# Shaping a nanobody against a green algal DUF3783 protein

The target is a DUF3783 domain-containing protein from core chlorophytes, possibly just one domain of it: MVRIDTDSSGGLGGTTENVFGPLAVLVVGFLPEEYQAFRAMMVDIEADMVKVVPCSKALLAGSLQQAMESEYPQYEQPPLGQRRALFLSGMYGSEVVELIAAYREAGLPPCAFAAAVPNNWQRNVKELSEAVWRDHAAMMAKQQQQPGGIEDSY

The starting binder is a nanobody: DVQLVESGGGLVQAGGSLRLSCAASGFTIIDYVTYWGRQAPGKGREWVSGISAGSDGTAYASSVKGRFTISRDNAKNTLYLQMNNLKPEDTALYYCVKVDLIINPNTGLIITDLYWGQGTQVTVSS

Modelled complex:
Amino acid sequence: MVRIDTDSSGGLGGTTENVFGPLAVLVVGFLPEEYQAFRAMMVDIEADMVKVVPCSKALLAGSLQQAMESEYPQYEQPPLGQRRALFLSGMYGSEVVELIAAYREAGLPPCAFAAAVPNNWQRNVKELSEAVWRDHAAMMAKQQQQPGGIEDSY
Amino acid sequence: DVQLVESGGGLVQAGGSLRLSCAASGFTIIDYVTYWGRQAPGKGREWVSGISAGSDGTAYASSVKGRFTISRDNAKNTLYLQMNNLKPEDTALYYCVKVDLIINPNTGLIITDLYWGQGTQVTVSS
């Protein structure tokens, strides 16, 4: 079981080590073979207790909460042009890092990773995915996000 | 400056044990997610075991669960990996990683910035 620690960075200041939301992943914008490869990766890291929700057209129209709490919906091919994003819920920081590392080690196509947080819980999934990608693009312009980086020089 | 210095690698026979250490400087180890990774010859990097910031929450790759134990000594600012019942397939360069895990409080966007050590070689003979 993987842990998410949300109090160490990125926020206004950590107040708790409690995870937010149910233990689940919402998978947005993945083609059939990509979705199956992601499911295989989750089995490989022994994360089969994590509910994996493929984001249908109907779920795109609803809130993140509705998607994360849905009962195991059937896979549906995403709309043309829907960018890949993974929304992670109910995980500790070490679990988030494990998942992201495994994703990259599996050679899966690039995607944006986002956590379920109180401020995005009620947001529309399609709109939220677009906002996440705008932030992702802005951060890529400022920072390098590389899993295999070397320590800064001395 | 962030530095991670691994030690404790070496040559060991199958079934043996080693304890790896990662001395951290330039940051306080309890404040960050840290993990051990490895890279075997001719293979990509593999995540091995991680430990959460501010807690003792740990996670392990399935290939090492039950054999390896991650821990840290916050007073020494040092991360450890106890490796027991070693197998030839555990042969790899082992390195520790500091993770800056940043979560946007509005969109939830996750950014990870990784800082790596140089690694310590572990070779397991049959």
């Amino acid at each position: 079981m993987v842990r998410i620690d949300t109090d160490s960075s990125g926020g206004l200041g950590g107040t708790t080590e409690n995870v937010f939301g149910p233990l689940a992943v919402l998978v947005v914008g993945f083609l059939p073979e990509e979705y199956q490869a992601f499911r295989a990766m989750m089995v490989d890291i022994e994360a089969d207790m994590v509910k994996v929700v493929p984001c249908s057209k109907a779920l795109l129209a609803g809130s993140l909460q509705q998607a994360m709490e849905s009962e195991y919906p059937q896979y549906e091919q995403p709309p043309l042009g829907q960018r890949r994003a993974l929304f992670l819920s109910g995980m500790y920081g070490s679990e988030v890092v494990e998942l992201i590392a495994a994703y990259r080690e599996a050679g899966l196509p690039p995607c944006a990773f986002a956590a379920a947080v109180p401020n995005n819980w009620q947001r529309n999934v399609k709109e939220l995915s677009e906002a996440v990608w705008r932030d992702h693009a802005a951060m890529m312009a400022k920072q390098q996000q590389q899993p295999g980086g070397i320590e800064d020089s001395y | 400056d962030v530095q991670l210095v691994e030690s404790g690698g070496g040559l060991v026979q199958a079934g043996g044990s080693l304890r790896l250490s990662c001395a951290a400087s330039g940051f306080t180890i309890i404040d960050y997610v840290t993990y051990w990774g490895r890279q075997a010859p001719g293979k990509g990097r593999e995540w091995v075991s991680g430990i959460s910031a501010g807690s003792d929450g740990t996670a392990y790759a399935s290939s090492v669960k039950g054999r390896f134990t991650i821990s840290r000594d916050n007073a020494k600012n040092t991360l450890y990996l106890q490796m027991n019942n070693l197998k030839p397939e555990d042969t790899a360069l082992y390195y520790c990683v500091k993770v800056d895990l940043i979560i946007n409080p509005n969109t939830g966007l996750i950014i990870t910035d990784l800082y790596w050590g140089q690694g310590t070689q572990v070779t397991v003979s049959s």

Residues are numbered sequentially along each chain, not by an antibody scheme. All structures here are predicted, and effects on binding are computed from their interfaces rather than measured.

The site is largely helical. The target's stretch from G93 to E105 meets all three binder CDR loops and framework residue W47. The binder's CDR3 also pairs with the target strand at F113 to A115 and reaches the helices carrying N119, D135 and M139. Nearby lies the target's tail, I150 to Y154.

Each variant is made from, and compared with, the best design so far, called the template.

## The CDR loops across the site

What happens with D56N in CDR2 and Y115W in CDR3? The pair is predicted to be neutral and is not kept. Neither original residue holds a steady target contact. The pose shifts and N56 grazes the target's D5, D7, S8 and E17, while W115 finds no partner.

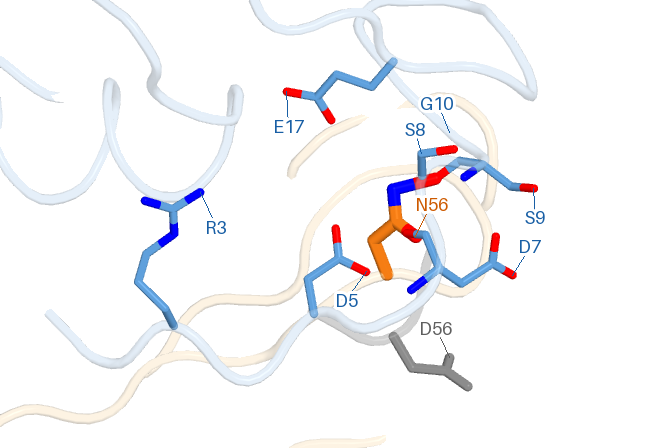
D56N near target D5, D7, S8 and E17, with the old side chain gray, the new one orange and target residues blue. The close-ups each come from a single predicted structure, whose polar contacts are dashed; the text counts only contacts that most of the models share.

How do I103R and G108L fare in CDR3? They are predicted to diminish binding sharply. In the template, I103 rests against target A115 and G108 hydrogen-bonds to it, backbone to backbone. The variant cannot be placed on the target reliably, so no new contacts are available to explain the loss.

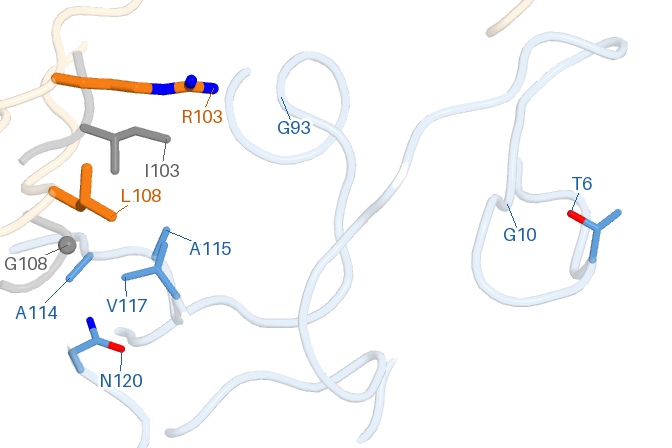
G108L and I103R around target A114, A115, V117 and N120.

What about V33I in CDR1 with I111R in CDR3? This variant comes out ahead in the prediction and becomes the template. The larger I33 keeps valine's contacts with target G93 and V97 and adds S94, while R111 lies against target M139 as isoleucine did. The pose shifts, and binder S52 and S62 lose hydrogen bonds to the target backbone. Fuller packing on the helix may help, though neither change is tested alone.

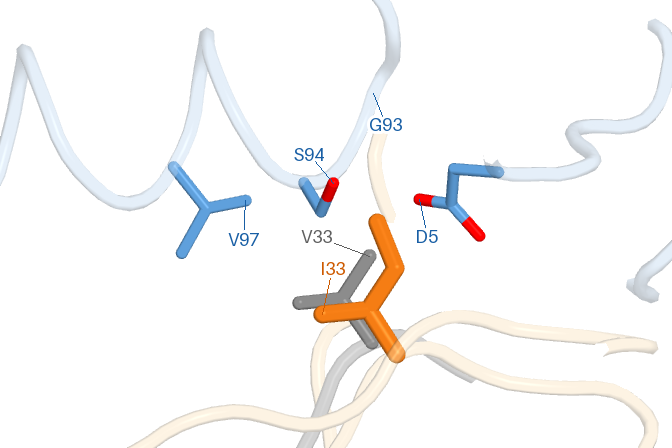
V33I beside target G93, S94 and V97.

Do G54A and T107S make a difference? The prediction is essentially unchanged, and the template stays. A54 brushes target T15 and T16, where glycine had no steady contact. Binder position 107 bonds to target N120 through its backbone, which serine can do as well as threonine.

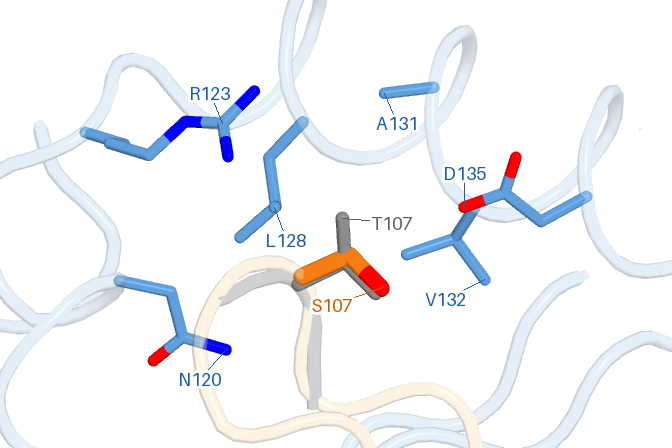
T107S among target N120, A131, V132 and D135.

## CDR3 along the target's strands

What do I102T and T112L bring? They are predicted to be neutral and are left behind. Binder position 102 has no steady contact either way. Where T112 only skims the target, L112 packs against V97, I100 and Y154 and pairs with the Y154 backbone. Binder L114 also gains a backbone bond to target D152, yet the added contacts bring no clear advantage.

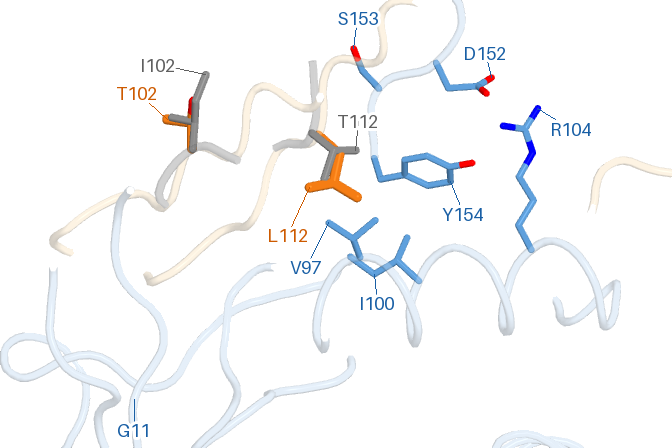
T112L and I102T with target V97, I100, R104 and Y154.

And I110Y with T112N? The prediction is again level, so the template holds. Y110 keeps isoleucine's contacts with target L88, V96 and F113 to A115, including the backbone bond to F113. N112, like threonine, makes only glancing contact. This hydrophobic patch appears to have room for a ring.

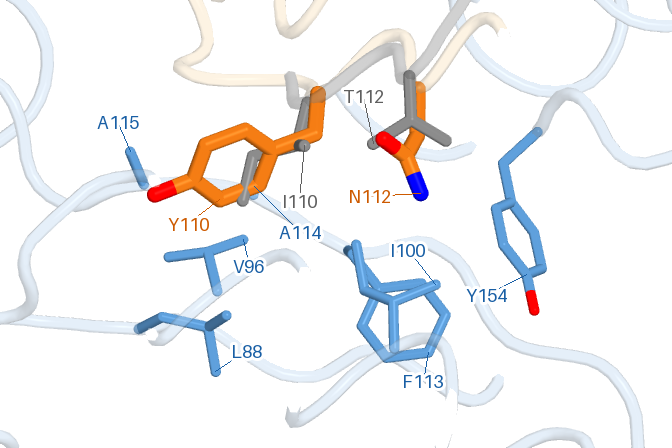
I110Y and T112N near target L88, V96, F113 and A115.

How does L109F do alongside L114E? The result is a predicted gain, and both changes carry forward. F109 retains leucine's packing on target D135 and H136 and extends to M139. L114 only grazed the tail, whereas E114 forms a salt bridge with target R104 and backbone bonds with E151 and D152, despite the like charge on D152. Binder T112 also pairs with target Y154. Either the broader ring or the new charge pairing could be responsible.

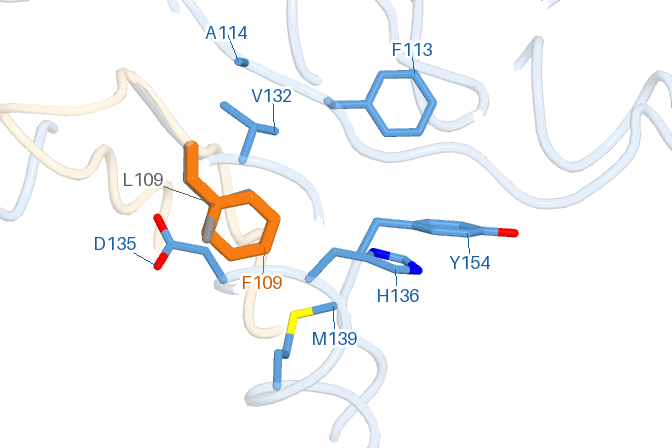
L109F beside target D135, H136 and M139.

## CDR1 and the tip of CDR3

What follows from I30T and I33M? Together they are predicted to be deleterious. Binder position 30 has no steady contact before or after. M33 still meets target G93 and V97 but gives up S94, and the shifted pose loosens contacts with the tail. Flexible methionine may fit this helix less well than branched isoleucine.

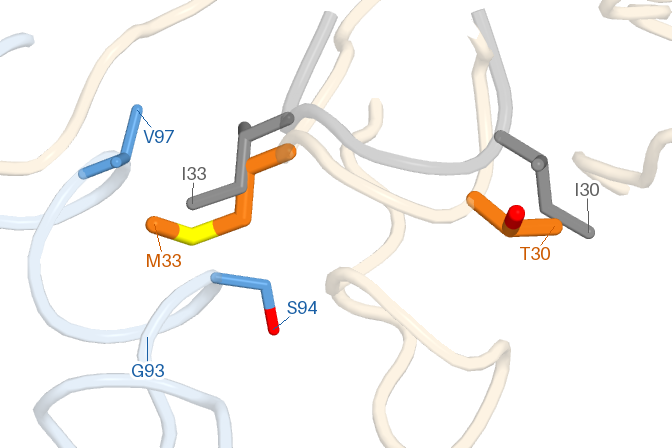
I33M and I30T with target G93, S94 and V97.

What if P105W and G108W put tryptophans at the loop tip? The variant falls far behind in the prediction. W108 keeps glycine's backbone bond to target A115 and adds packing on V117, N119, N120, R123 and L128. However, W105 loses proline's backbone bond to target N119, and binder N106 and T107 lose hydrogen bonds too. The added bulk probably disturbs the tip's polar contacts.

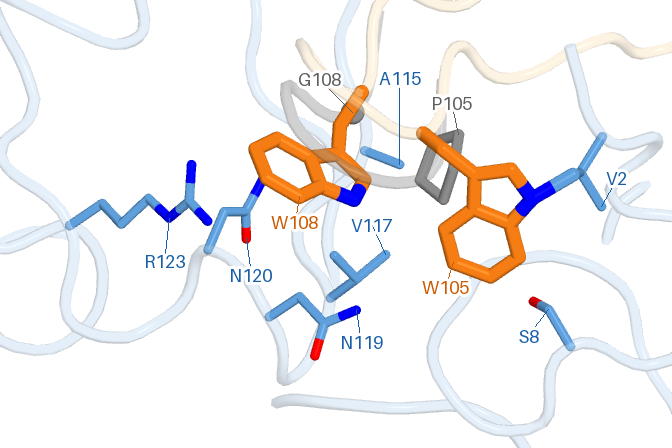
G108W and P105W among target A115, V117, N119, N120 and R123.

## Around target G93, V97 and N119

Where do Y35A and L101F lead? To a large predicted loss. F101 contacts target G93 and V96 as leucine did, but A35 loses tyrosine's packing on target V97. Binder V99 also leaves V97 as the pose moves. Uncovering that hydrophobic side chain is a plausible cost, and new CDR2 hydrogen bonds to target S94 do not make up the difference.

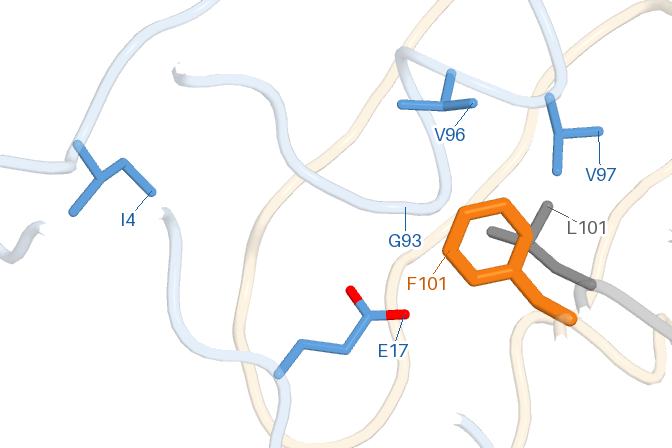
L101F near target G93, V96 and V97.

How about L101K with the reversion R111I? This pair is predicted to diminish binding. K101 keeps leucine's contact with target V96 but loses G93, while binder position 111 touches target M139 either way. A charge may be unwelcome on this nonpolar patch, though removing the arginine could also matter.

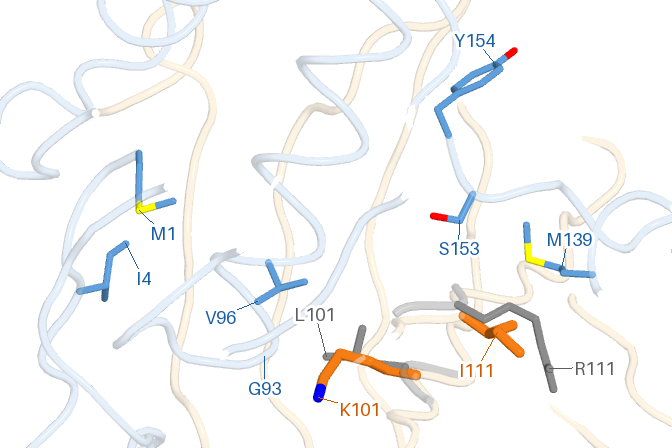
L101K and R111I with target G93, V96 and M139.

What do two tyrosines, L101Y and D113Y, do? They are predicted to be strongly deleterious. Y101 leaves target G93 and V96 and merely brushes G11, while Y113 loses aspartate's hydrogen bond to target S153. In the shifted pose, binder V99 and I110 lose packing on target V97 and V96, respectively, suggesting a poorer fit along the helix.

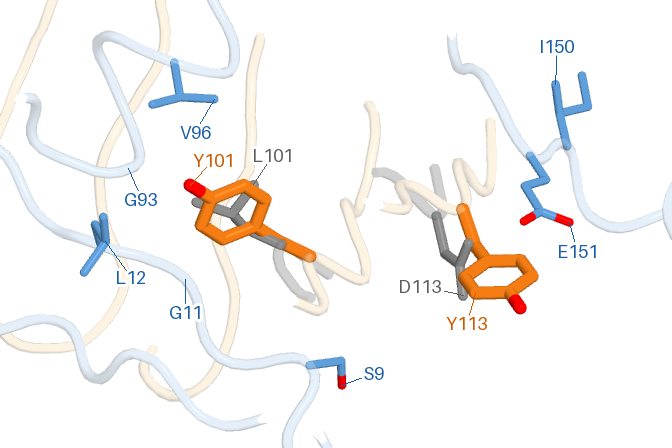
L101Y and D113Y with target G11, G93, V96 and I150.

Does P105S with Y115H change the picture? It comes out behind in the prediction. S105 preserves the backbone bond to target N119, but H115 loses tyrosine's packing on target I150. The pose shifts, with binder N104 losing its bond to target D135 and binder E114 its hold on D152. The lost I150 contact may contribute, but it is not isolated.

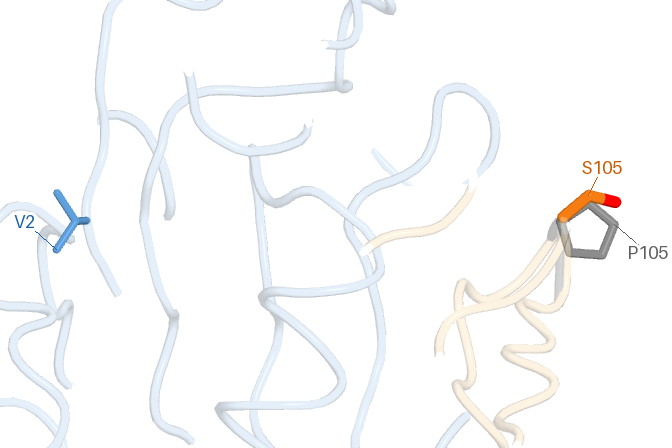
P105S with target V2.

What comes of altering charges with L101E and D113R? Predicted binding drops steeply. R113 trades the hydrogen bond to target S153 for packing on I150 and a salt bridge with D152, and the pairing along the tail rearranges. E101, like lysine earlier, keeps target V96 but loses G93. Placing a carboxylate against nonpolar surface may cost more than salt bridges return.

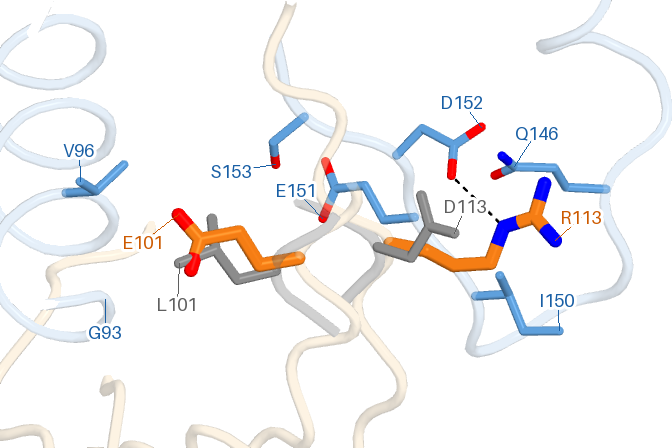
L101E and D113R with target G93, V96, I150, D152 and S153.

How do Y35W and A59P compare with the template? They come out far behind in the prediction. Tyrosine packed against target V97, but W35 only skims V97 and R104. P59 presses more closely on target E98 than alanine did, while the pose shifts and bonds to the tail are lost. Either the larger ring or the rigid proline could be unseating the binder.

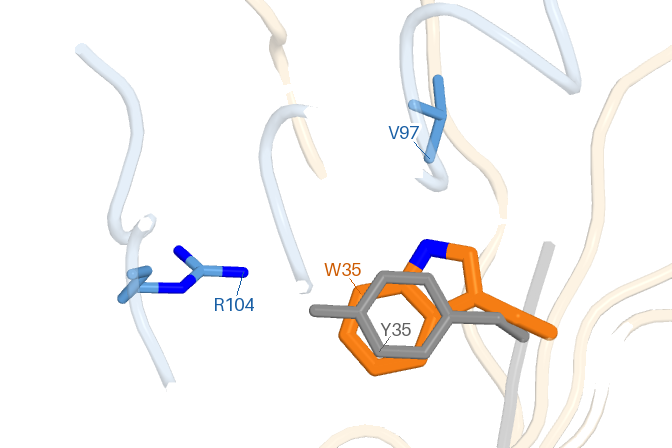
Y35W beside target V97 and R104.

## The target's tail and the binder's loops

What is the effect of Y32L with D113L? The pair is predicted to be neutral and is not adopted. Binder position 32 has no steady contact in either form. L113 replaces the bond to target S153 with packing on I150 and D152, and binder T112 and E114 lose backbone bonds to the tail. Losing those bonds therefore seems insufficient to explain the earlier setbacks.

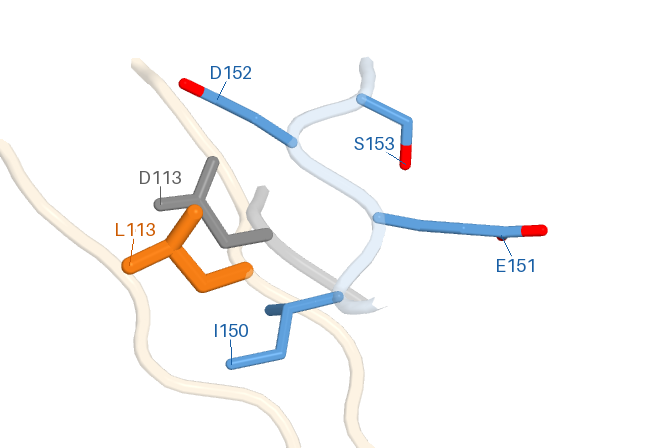
D113L along target I150, E151, D152 and S153.

What about S52A with P105H? These changes are predicted to boost binding and join the template. A52 grazes target S94 as serine did, and H105 keeps proline's backbone bond to target N119. Binder N104 loses its bond to target D135, and binder E114 its packing on D152. The contacts do not explain this gain.

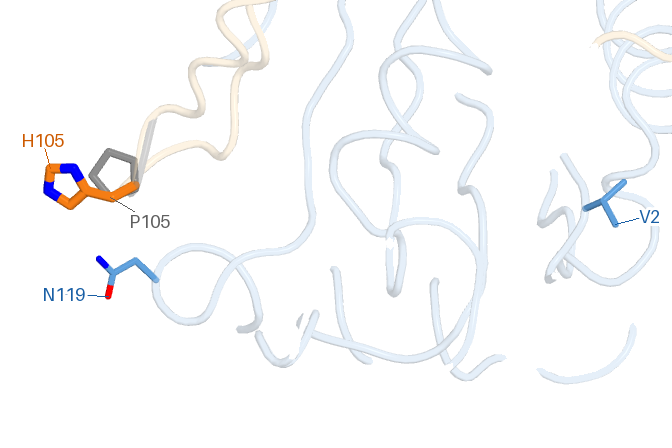
P105H near target V2 and N119.

How do S55Q and L101T turn out? They bring a large predicted loss. Q55 gives up serine's faint contact with target T15. T101 loses leucine's packing on target G93 and only brushes V97. Threonine may be too short and polar for this spot.

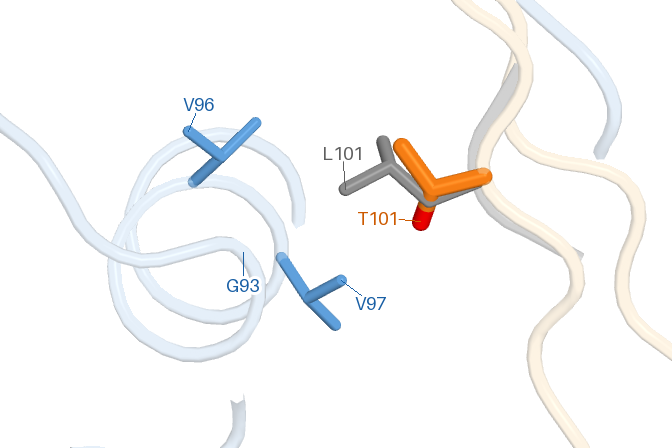
L101T beside target G93, V96 and V97.

## The whole interface

The best design carries V33I, S52A, P105H, L109F, I111R and L114E. It comes out far ahead of the start in the prediction, with a confidently modelled interface.

Its sequence is: DVQLVESGGGLVQAGGSLRLSCAASGFTIIDYITYWGRQAPGKGREWVSGIAAGSDGTAYASSVKGRFTISRDNAKNTLYLQMNNLKPEDTALYYCVKVDLIINHNTGFIRTDEYWGQGTQVTVSS

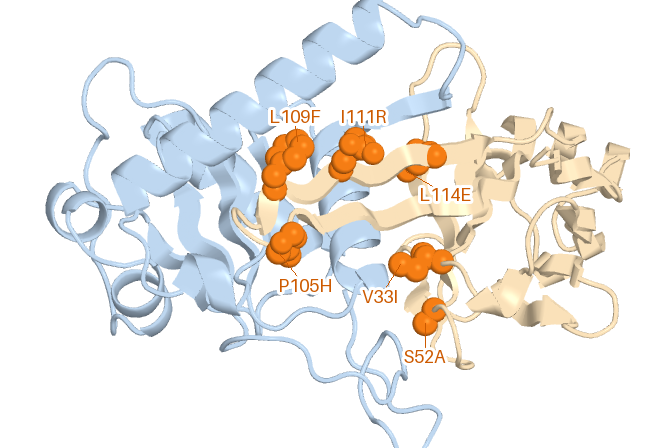
The final complex, with the target pale blue, the binder pale orange and side chains that differ from the start as orange spheres.

The predictions favor well-fitted hydrophobic cover on the target helix around G93 and V97, supplied by binder I33, Y35, V99 and L101. Every variant replacing Y35 or L101 falls behind, although each also carries a second change.

Along the target strand, they favor backbone pairing through binder G108 and I110, with isoleucine or tyrosine at 110 filling the hydrophobic patch. Next door, binder F109 and R111 cover target M139, and H105, N106 and T107 hydrogen-bond to target N119 and N120. Near the tail, the favored design sets binder E114 opposite target R104, while binder positions 112 and 113 tolerate some variety.

The predictions argue against bulk at binder position 108, shrinking or enlarging Y35, and charged, small polar or aromatic replacements for L101. They favor keeping the existing fit on the helix and at the CDR3 tip over adding contacts at its expense.